The starting design is a 119-residue nanobody (VHH), modelled against a strand-rich surface of a DUF930 domain-containing protein from Stappiaceae. The target sequence may represent one domain of that protein.

Target: MRSNVDGVGHSRLQFCALEAMEQVGTYTQELRPDRLVPYALKTTVQNGLELYAPAGAVRSQGNWYELAYRCLLNEAGDRVMDFQFVLGPPVPENLWDDHGLAAVH

Starting design: QVKLQESGGGLVQPGESLTLSCAVSVRDFSYYDMGWYRQAPGKQREMVASIMVFGSTEYLDSVKGRFTVSRDNTKNTVKLQMNSLKPEDTAIYYCNAENIFKGPGYHYWGQGTQVTVSS

Computed backbone of the complex, before any changes:
Amino acid sequence: MRSNVDGVGHSRLQFCALEAMEQVGTYTQELRPDRLVPYALKTTVQNGLELYAPAGAVRSQGNWYELAYRCLLNEAGDRVMDFQFVLGPPVPENLWDDHGLAAVH
Amino acid sequence: QVKLQESGGGLVQPGESLTLSCAVSVRDFSYYDMGWYRQAPGKQREMVASIMVFGSTEYLDSVKGRFTVSRDNTKNTVKLQMNSLKPEDTAIYYCNAENIFKGPGYHYWGQGTQVTVSS
């Protein structure tokens, strides 16, 4: 199981990504987040119950925006206990393909 | 445009304390990881303390337990509380800012403030 770290980490990534999109959508009426890539521009870092996404990206209405966030989970990994984010500028469009940032489904 | 201005340096005796402050003039202060660096004559500039956008900190080993870095995002300031100062802490101290959304090499620096610990 240790050799498949991606499989182990995906549920925590998903809970935190859903929280990130909810928080961004609550924070600003201009965006309607519909996808988030936690590791878009840099890998995520996990330390204990804390997930740090220094260089993620969030999609809204066909455009990608940089997003950094910190997500603290409970012991079971199914509830977000604390959350912080910084919504950044648009991701330069020339970077989208290289980083798996699709404009549409 | 990012401007950083340090203050609070001075001449003190060993064992005394100083508080350095860095005022940051920038639109989006929450975008920046902040740090304090120092440079003594004839030595390379070294990181002393850093504080990330979400509050995590890192310290040079020789200052751990004596120095505390903090930030106030409402006042756009970073502070370095320096306790139990030693002669080897004598240096020019620089405030540093790095925008988390830009690539490597986008560091901004203040002009520095002199800290001198005599005797």
């Amino acid at each position: 199981m240790r050799s498949n770290v991606d499989g182990v980490g995906h549920s925590r990534l998903q809970f935190c990504a859903l929280e990130a999109m909810e928080q961004v959508g609550t924070y600003t009426q201009e965006l309607r987040p519909d996808r988030l890539v936690p590791y878009a521009l840099k890998t995520t870092v996990q330390n204990g119950l804390e997930l740090y996404a220094p260089a993620g990206a969030v999609r809204s209405q066909g455009n990608w925006y940089e997003l950094a966030y910190r997500c603290l989970l409970n012991e079971a990994g199914d509830r977000v206990m604390d959350f912080q984010f910084v919504l950044g500028p648009p991701v330069p469009e020339n970077l989208w393909d290289d980083h798996g940032l699709a404009a549409v489904h | 445009q990012v401007k950083l201005q340090e203050s609070g340096g001075g001449l003190v005796q060993p064992g005394e304390s100083l508080t350095l402050s860095c005022a940051v003039s920038v639109r989006d202060f929450s975008y920046y990881d902040m740090g304090w660096y120092r440079q003594a004559p004839g030595k390379q500039r070294e990181m002393v303390a850093s504080i990330m956008v979400f509050g995590s900190t890192e310290y040079l080993d020789s200052v751990k337990g004596r120095f505390t870095v903090s930030r106030d995002n409402t006042k756009n300031t970073v502070k370095l509380q320096m306790n139990s100062l030693k002669p080897e802490d004598t240096a020019i101290y620089y405030c540093n800012a790095e925008n988390i959304f830009k690539g490597p090499g986008y560091h901004y620096w203040g002009q520095g403030t002199q800290v001198t610990v005599s005797s």

Residues are numbered sequentially along each chain, not by an antibody scheme. All structures and effects on binding are computational predictions, and none has been measured.

The binder meets the target through an aromatic residue in each binding loop. Tyr31 in CDR1 rests on target Val86 and hydrogen-bonds to the backbone of Leu87. Phe54 in CDR2 lies against target Tyr52, Ala68, Tyr69, Arg70, Gln84, Phe85 and Val86. Phe101 in CDR3 covers target Glu66, Ala68, Val86, Gly88 and Pro89. Each variant carries substitutions in the binder and is compared with the baseline, the best design up to that point.

If Tyr31 were changed to Phe, Phe54 to Met and Phe101 to His, predicted binding would be severely compromised. The variant has no reliable placement on the target. It removes the Tyr31 hydroxyl, trades the Phe54 ring for a flexible chain and puts a more polar ring at 101, and these effects cannot be separated.

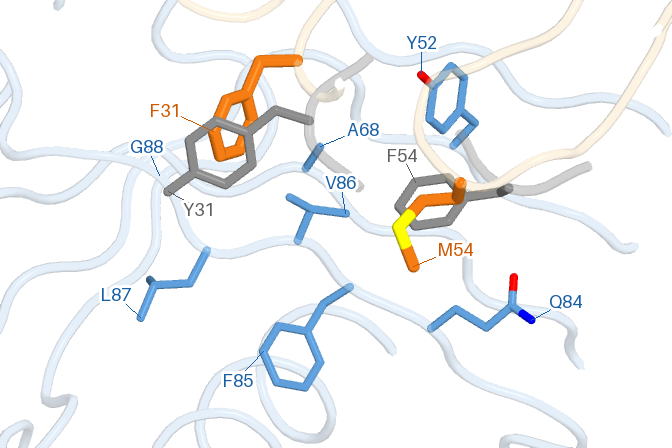
Phe54 to Met and Tyr31 to Phe are shown near target Tyr52, Val86 and Leu87, with old side chains gray, new ones orange and target residues blue. Here and below, any dashes link polar atoms that lie close in one sampled model; the text goes by what most predictions agree on, which may be fewer bonds.

The variant with Tyr31 to His, Phe54 to Tyr and Ile100 to Lys is predicted to bind much worse. Its position is uncertain, so no new contacts can be read. Ile100 only grazes target Ala68 in the baseline, but a charge there, a hydroxyl at 54 and a shorter ring at 31 could each disturb a largely nonpolar interface.

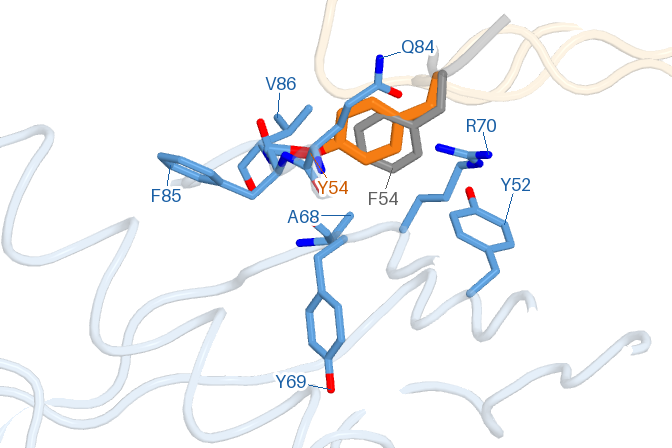
Phe54 to Tyr is shown with target Tyr52, Ala68, Arg70 and Val86.

With Phe54 to Ser, Ile100 to Trp and Phe101 to Leu, predicted binding is greatly diminished. No dependable complex emerges. Serine cannot cover the broad patch under Phe54, and leucine lacks the flat face of Phe101. The added bulk at 100 apparently does not compensate.

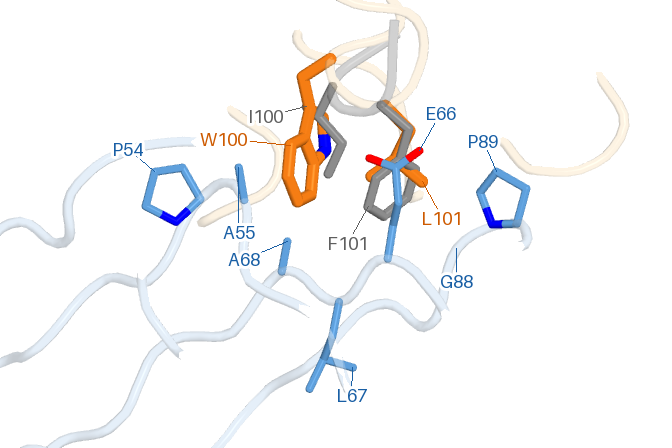
Phe101 to Leu and Ile100 to Trp are overlaid on the baseline pose near target Glu66, Ala68 and Pro89.

The variant combining Tyr31 to Phe, Phe54 to Ser and Phe101 to Tyr is predicted to perform far worse than the baseline. Its binding mode is unresolved. Positions 31 and 101 stay aromatic, but one loses a hydroxyl and the other gains one, while 54 gives up its ring over target Tyr52 and Val86.

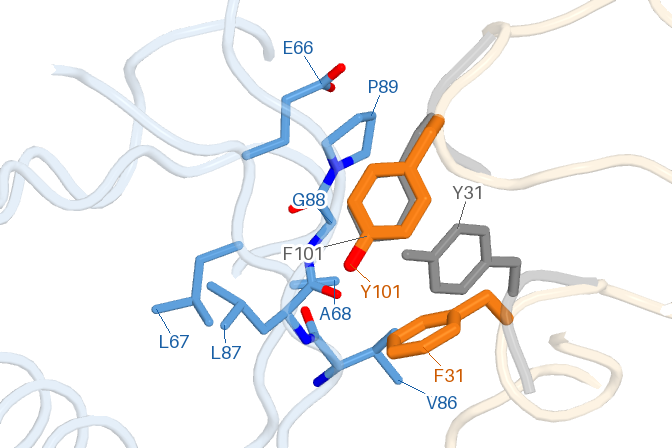
Phe101 to Tyr and Tyr31 to Phe are overlaid on the baseline pose near target Glu66, Val86 and Leu87.

If Ser30 alone were changed to Asn, binding would be expected to stay about the same. Both small polar side chains just brush target Val86, consistent with a position at the rim of the interface. The starting design remains the baseline.

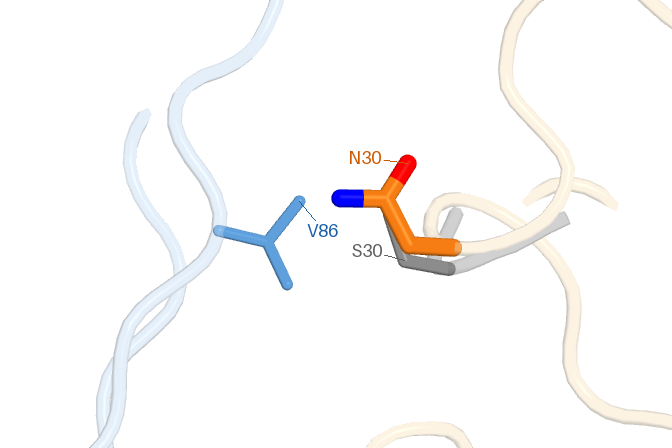
Ser30 to Asn is shown beside target Val86.

The variant with Ser30 to Thr, Tyr31 to Leu and Phe101 to Met is expected to bind much worse. It cannot be placed with confidence. The change at 30 is conservative, whereas the other two remove rings that touch target Val86, and leucine has no side-chain group to bond with target Leu87. Those are the likelier causes.

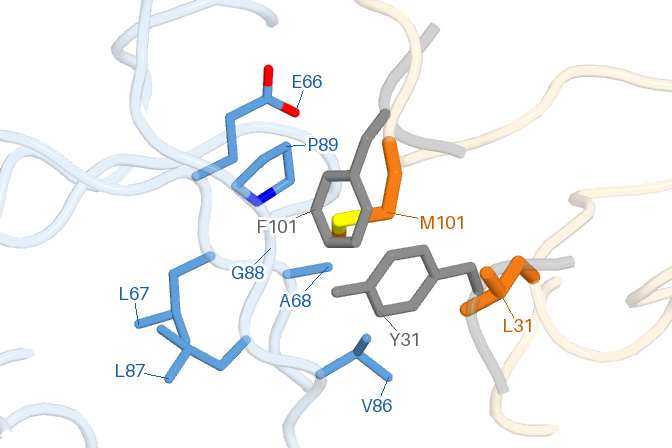
Phe101 to Met and Tyr31 to Leu are shown with target Ala68, Val86, Leu87 and Pro89.

With Tyr31 to Asp, Ile100 to Tyr and Phe101 to Leu, predicted binding falls sharply. The binder again has no well-defined position. Aspartate brings a short, charged side chain to the nonpolar target Val86, and a ring at 100 does not seem to replace the one removed at 101.

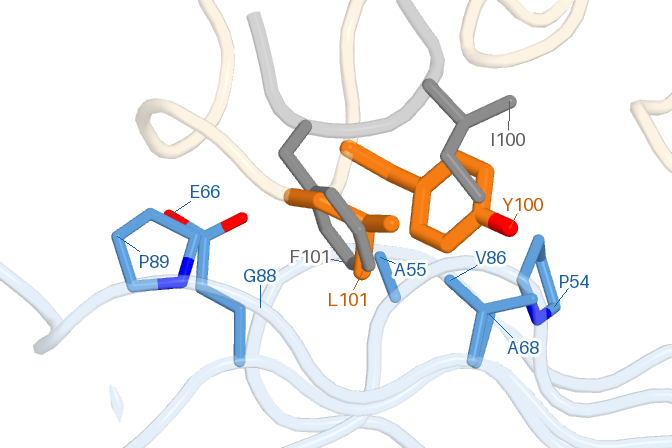
Phe101 to Leu and Ile100 to Tyr are shown with target Glu66, Ala68 and Val86.

The variant carrying Tyr31 to Leu, Phe54 to Leu and Phe101 to His is expected to perform far below the baseline. No trustworthy pose results. The leucines keep 31 and 54 hydrophobic, which may mean that shape and reach also matter, although His101 confounds that reading.

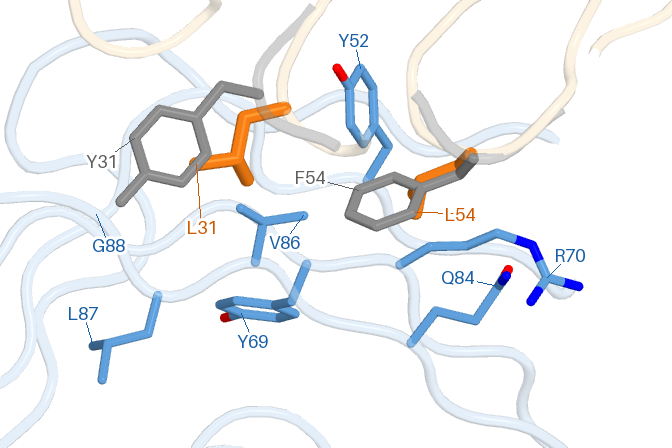
Phe54 to Leu and Tyr31 to Leu are overlaid on the baseline pose near target Tyr52, Val86 and Leu87.

If Ser30 were changed to Asn, Glu58 to Lys and Glu98 to Arg, predicted binding would be improved. Asn30 still grazes target Val86, and position 58 has no consistent contact before or after. Arg98, unlike the glutamate it replaces, approaches target Lys42, a like-charge pairing that would normally be unfavorable. These contacts do not explain the gain. Asn30 was neutral alone, which points tentatively to the charge reversals. All three substitutions enter the baseline, in which Phe101 also reaches target Leu67.

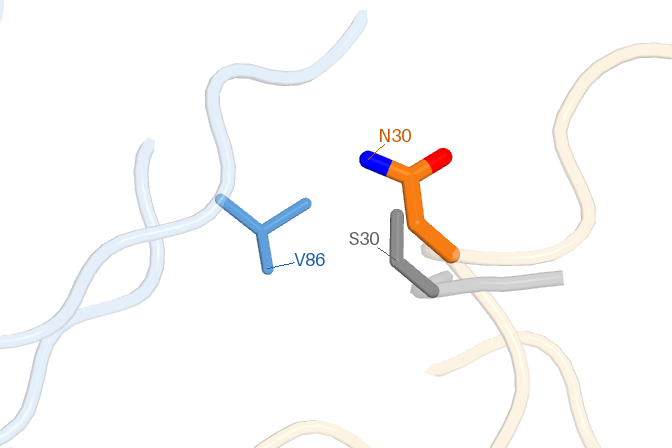
Ser30 to Asn is shown next to target Val86.

The variant with Phe54 to Val, Ile100 to Met and Phe101 to Tyr is predicted to bind worse, and it adopts a different pose. Val54 touches only target Leu87, and Tyr101 has no lasting contact. Met100 settles against target Glu66, Leu67, Ala68 and Val86, where Ile100 merely brushed the latter two. Methionine thus takes over part of the Phe101 site, apparently without making up for the lost aromatic packing.

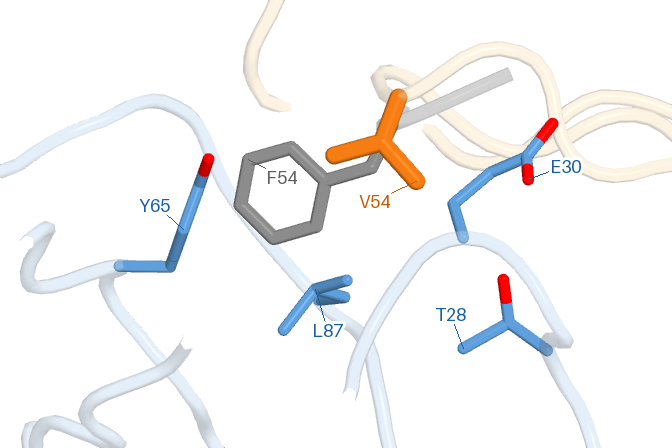
Phe54 to Val is shown with the baseline binder overlaid on the new pose, near target Thr28, Glu30, Tyr65 and Leu87.

With Phe101 to Thr alone, predicted binding is greatly diminished. The baseline ring spans target Glu66, Leu67, Ala68, Val86, Gly88 and Pro89, whereas the variant has no reliable pose. This result isolates position 101. Small residues such as alanine and glycine leave room for a flat ring to lie close to the strands, and threonine is probably too short and polar to fill it.

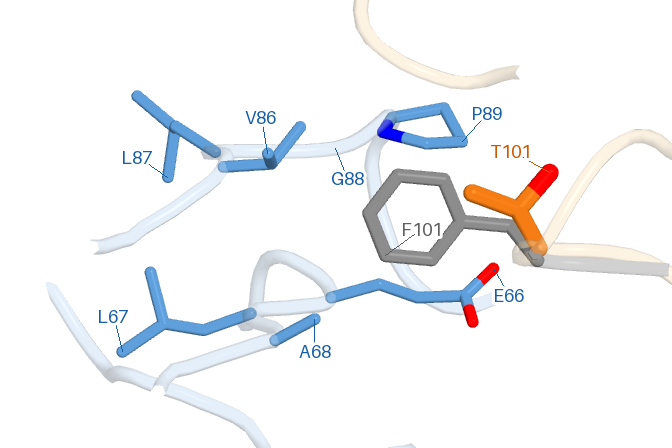
Phe101 to Thr is overlaid on the baseline pose near target Ala68, Val86, Gly88 and Pro89.

The variant combining Met52 to Glu, Lys102 to Asp and Pro104 to Ser is predicted to perform better than the baseline. None of these positions touches the target consistently, before or after, so direct contacts offer no explanation. An effect on loop shape or overall charge is possible. All three are carried forward, and in the new baseline Tyr31 also meets target Gly88 and Pro89, while Phe101 extends to Leu87.

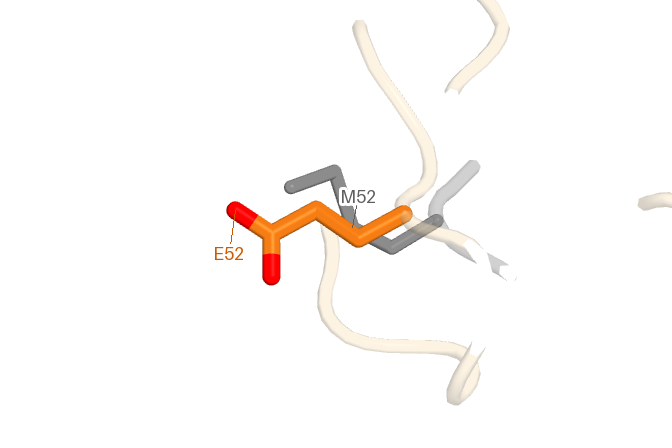
Met52 to Glu is shown, with no target residue close enough to be drawn.

If Tyr31 alone were changed to Phe, modelled binding would be severely compromised. Tyrosine lies against target Val86, Gly88 and Pro89 and bonds to the Leu87 backbone, but the variant cannot be positioned reliably. The two residues differ only by a hydroxyl, so that group, presumably through the hydrogen bond, appears to fix the binder in place. Its loss may also have contributed to the earlier results with His, Leu and Asp.

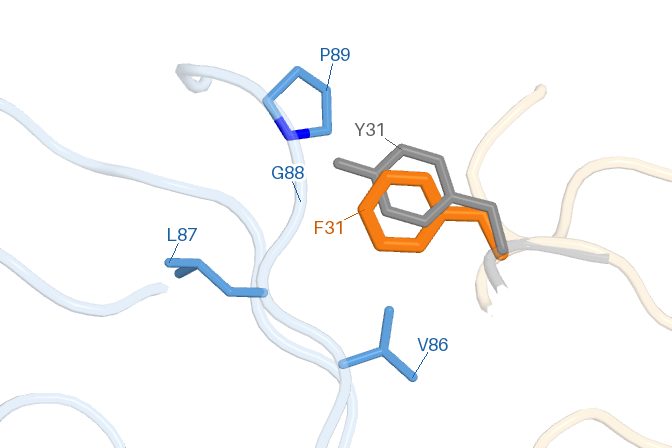
Tyr31 to Phe is overlaid on the baseline pose near target Val86, Leu87, Gly88 and Pro89.

The variant with Phe54 to Tyr, Ile100 to Ser and Phe101 to Leu is predicted to bind much worse. Its placement is uncertain even though Tyr31 is intact. Leucine may cover too little of the Phe101 site, serine gives up a light nonpolar touch on target Ala68, and the hydroxyl at 54 may be hard to accommodate.

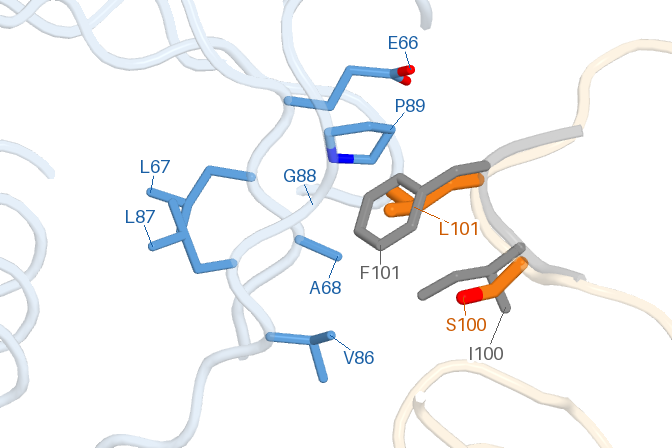
Phe101 to Leu and Ile100 to Ser are overlaid on the baseline pose near target Glu66, Ala68 and Val86.

With Asn30 to Tyr, Tyr31 to Leu and Phe101 to Leu, predicted binding drops steeply. No credible complex is obtained. Both positions that proved sensitive alone are altered, and a tyrosine at 30, where asparagine only skims target Val86, does not appear to stand in for Tyr31.

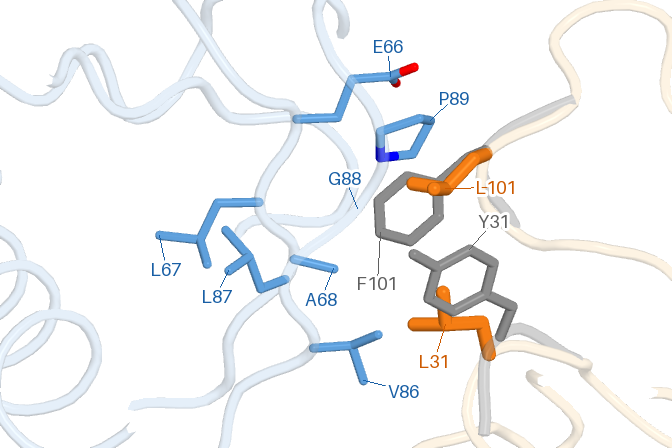
Phe101 to Leu and Tyr31 to Leu are overlaid on the baseline pose near target Val86, Leu87 and Pro89.

The variant carrying Asn30 to Trp, Ile100 to His and Phe101 to Lys is expected to perform far worse than the baseline. Its binding mode is undetermined. Lysine could in principle pair with target Glu66, but it puts a charge on a mostly nonpolar patch, and the new rings at 30 and 100 offer no evident rescue.

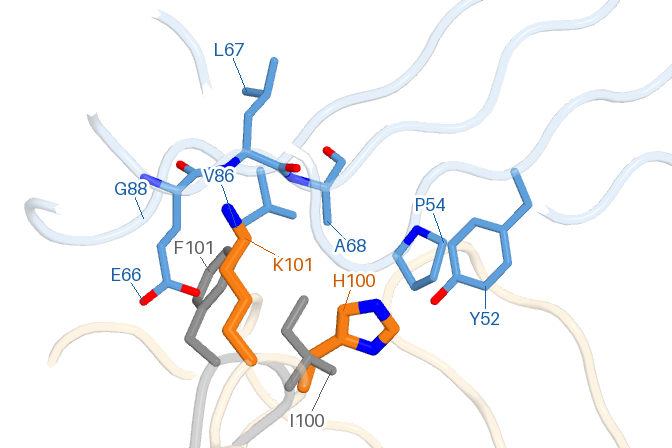
Phe101 to Lys and Ile100 to His are overlaid on the baseline pose near target Glu66, Ala68 and Val86.

If Val53 were changed to Ile, binding would be expected to improve. Valine makes no steady contact, whereas isoleucine, longer by one carbon, reaches target Val86. Binder Tyr31 loses its contact with target Pro89 but keeps its hydrogen bond. The gain plausibly comes from extra nonpolar packing beside the intact aromatic residues, and the substitution is retained.

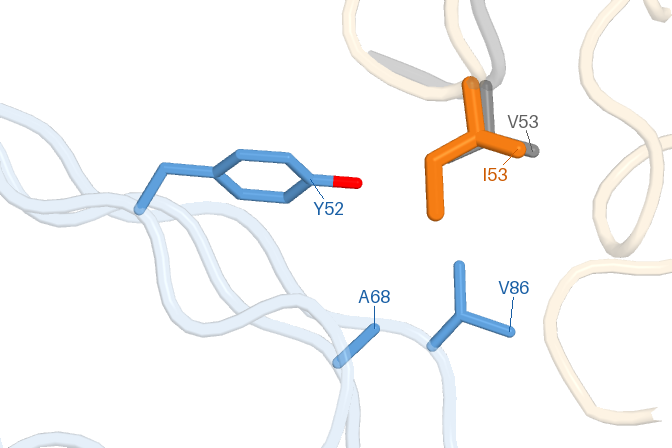
Val53 to Ile is shown with target Tyr52, Ala68 and Val86.

This variant is the best design overall. It differs from the start by Asn30, Glu52, Ile53, Lys58, Arg98, Asp102 and Ser104. Its predicted binding is far better, although the modelled interface is only moderately confident.

Final design: QVKLQESGGGLVQPGESLTLSCAVSVRDFNYYDMGWYRQAPGKQREMVASIEIFGSTKYLDSVKGRFTVSRDNTKNTVKLQMNSLKPEDTAIYYCNARNIFDGSGYHYWGQGTQVTVSS

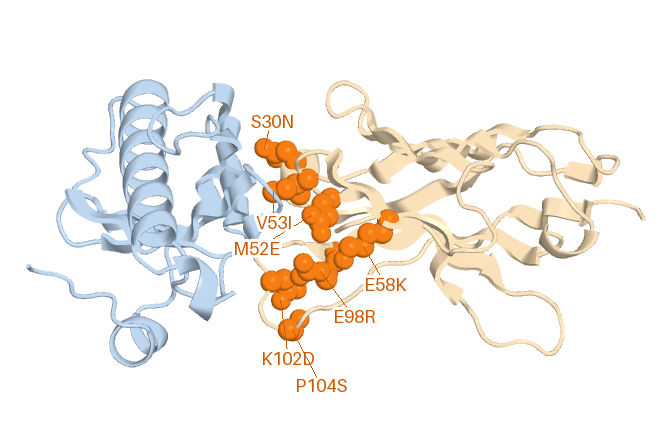
The final complex is shown with the target pale blue, the binder pale orange and side chains that differ from the start as orange spheres.

The predictions favor a binder that surrounds target Val86 with aromatic and aliphatic side chains. Position 31 calls for tyrosine, with its hydrogen bond to the target Leu87 backbone. Position 101 favors a flat, nonpolar phenylalanine across target Ala68, Gly88 and Pro89. Phenylalanine is also favored at 54, on the patch around target Tyr52, Arg70 and Phe85, though it was never substituted alone. Isoleucine at 53 adds a useful contact with target Val86, and position 30 accepts serine or asparagine.

The predictions argue against removing the hydroxyl at 31 and against smaller, polar or charged residues at 54 and 101. Every variant that altered one of these three aromatic residues fared worse, whatever accompanied it at 30 or 100. The gains came from neighboring or outlying positions, and the grouped charge and loop changes among them support no residue-by-residue rule, including any benefit from placing binder Arg98 near target Lys42.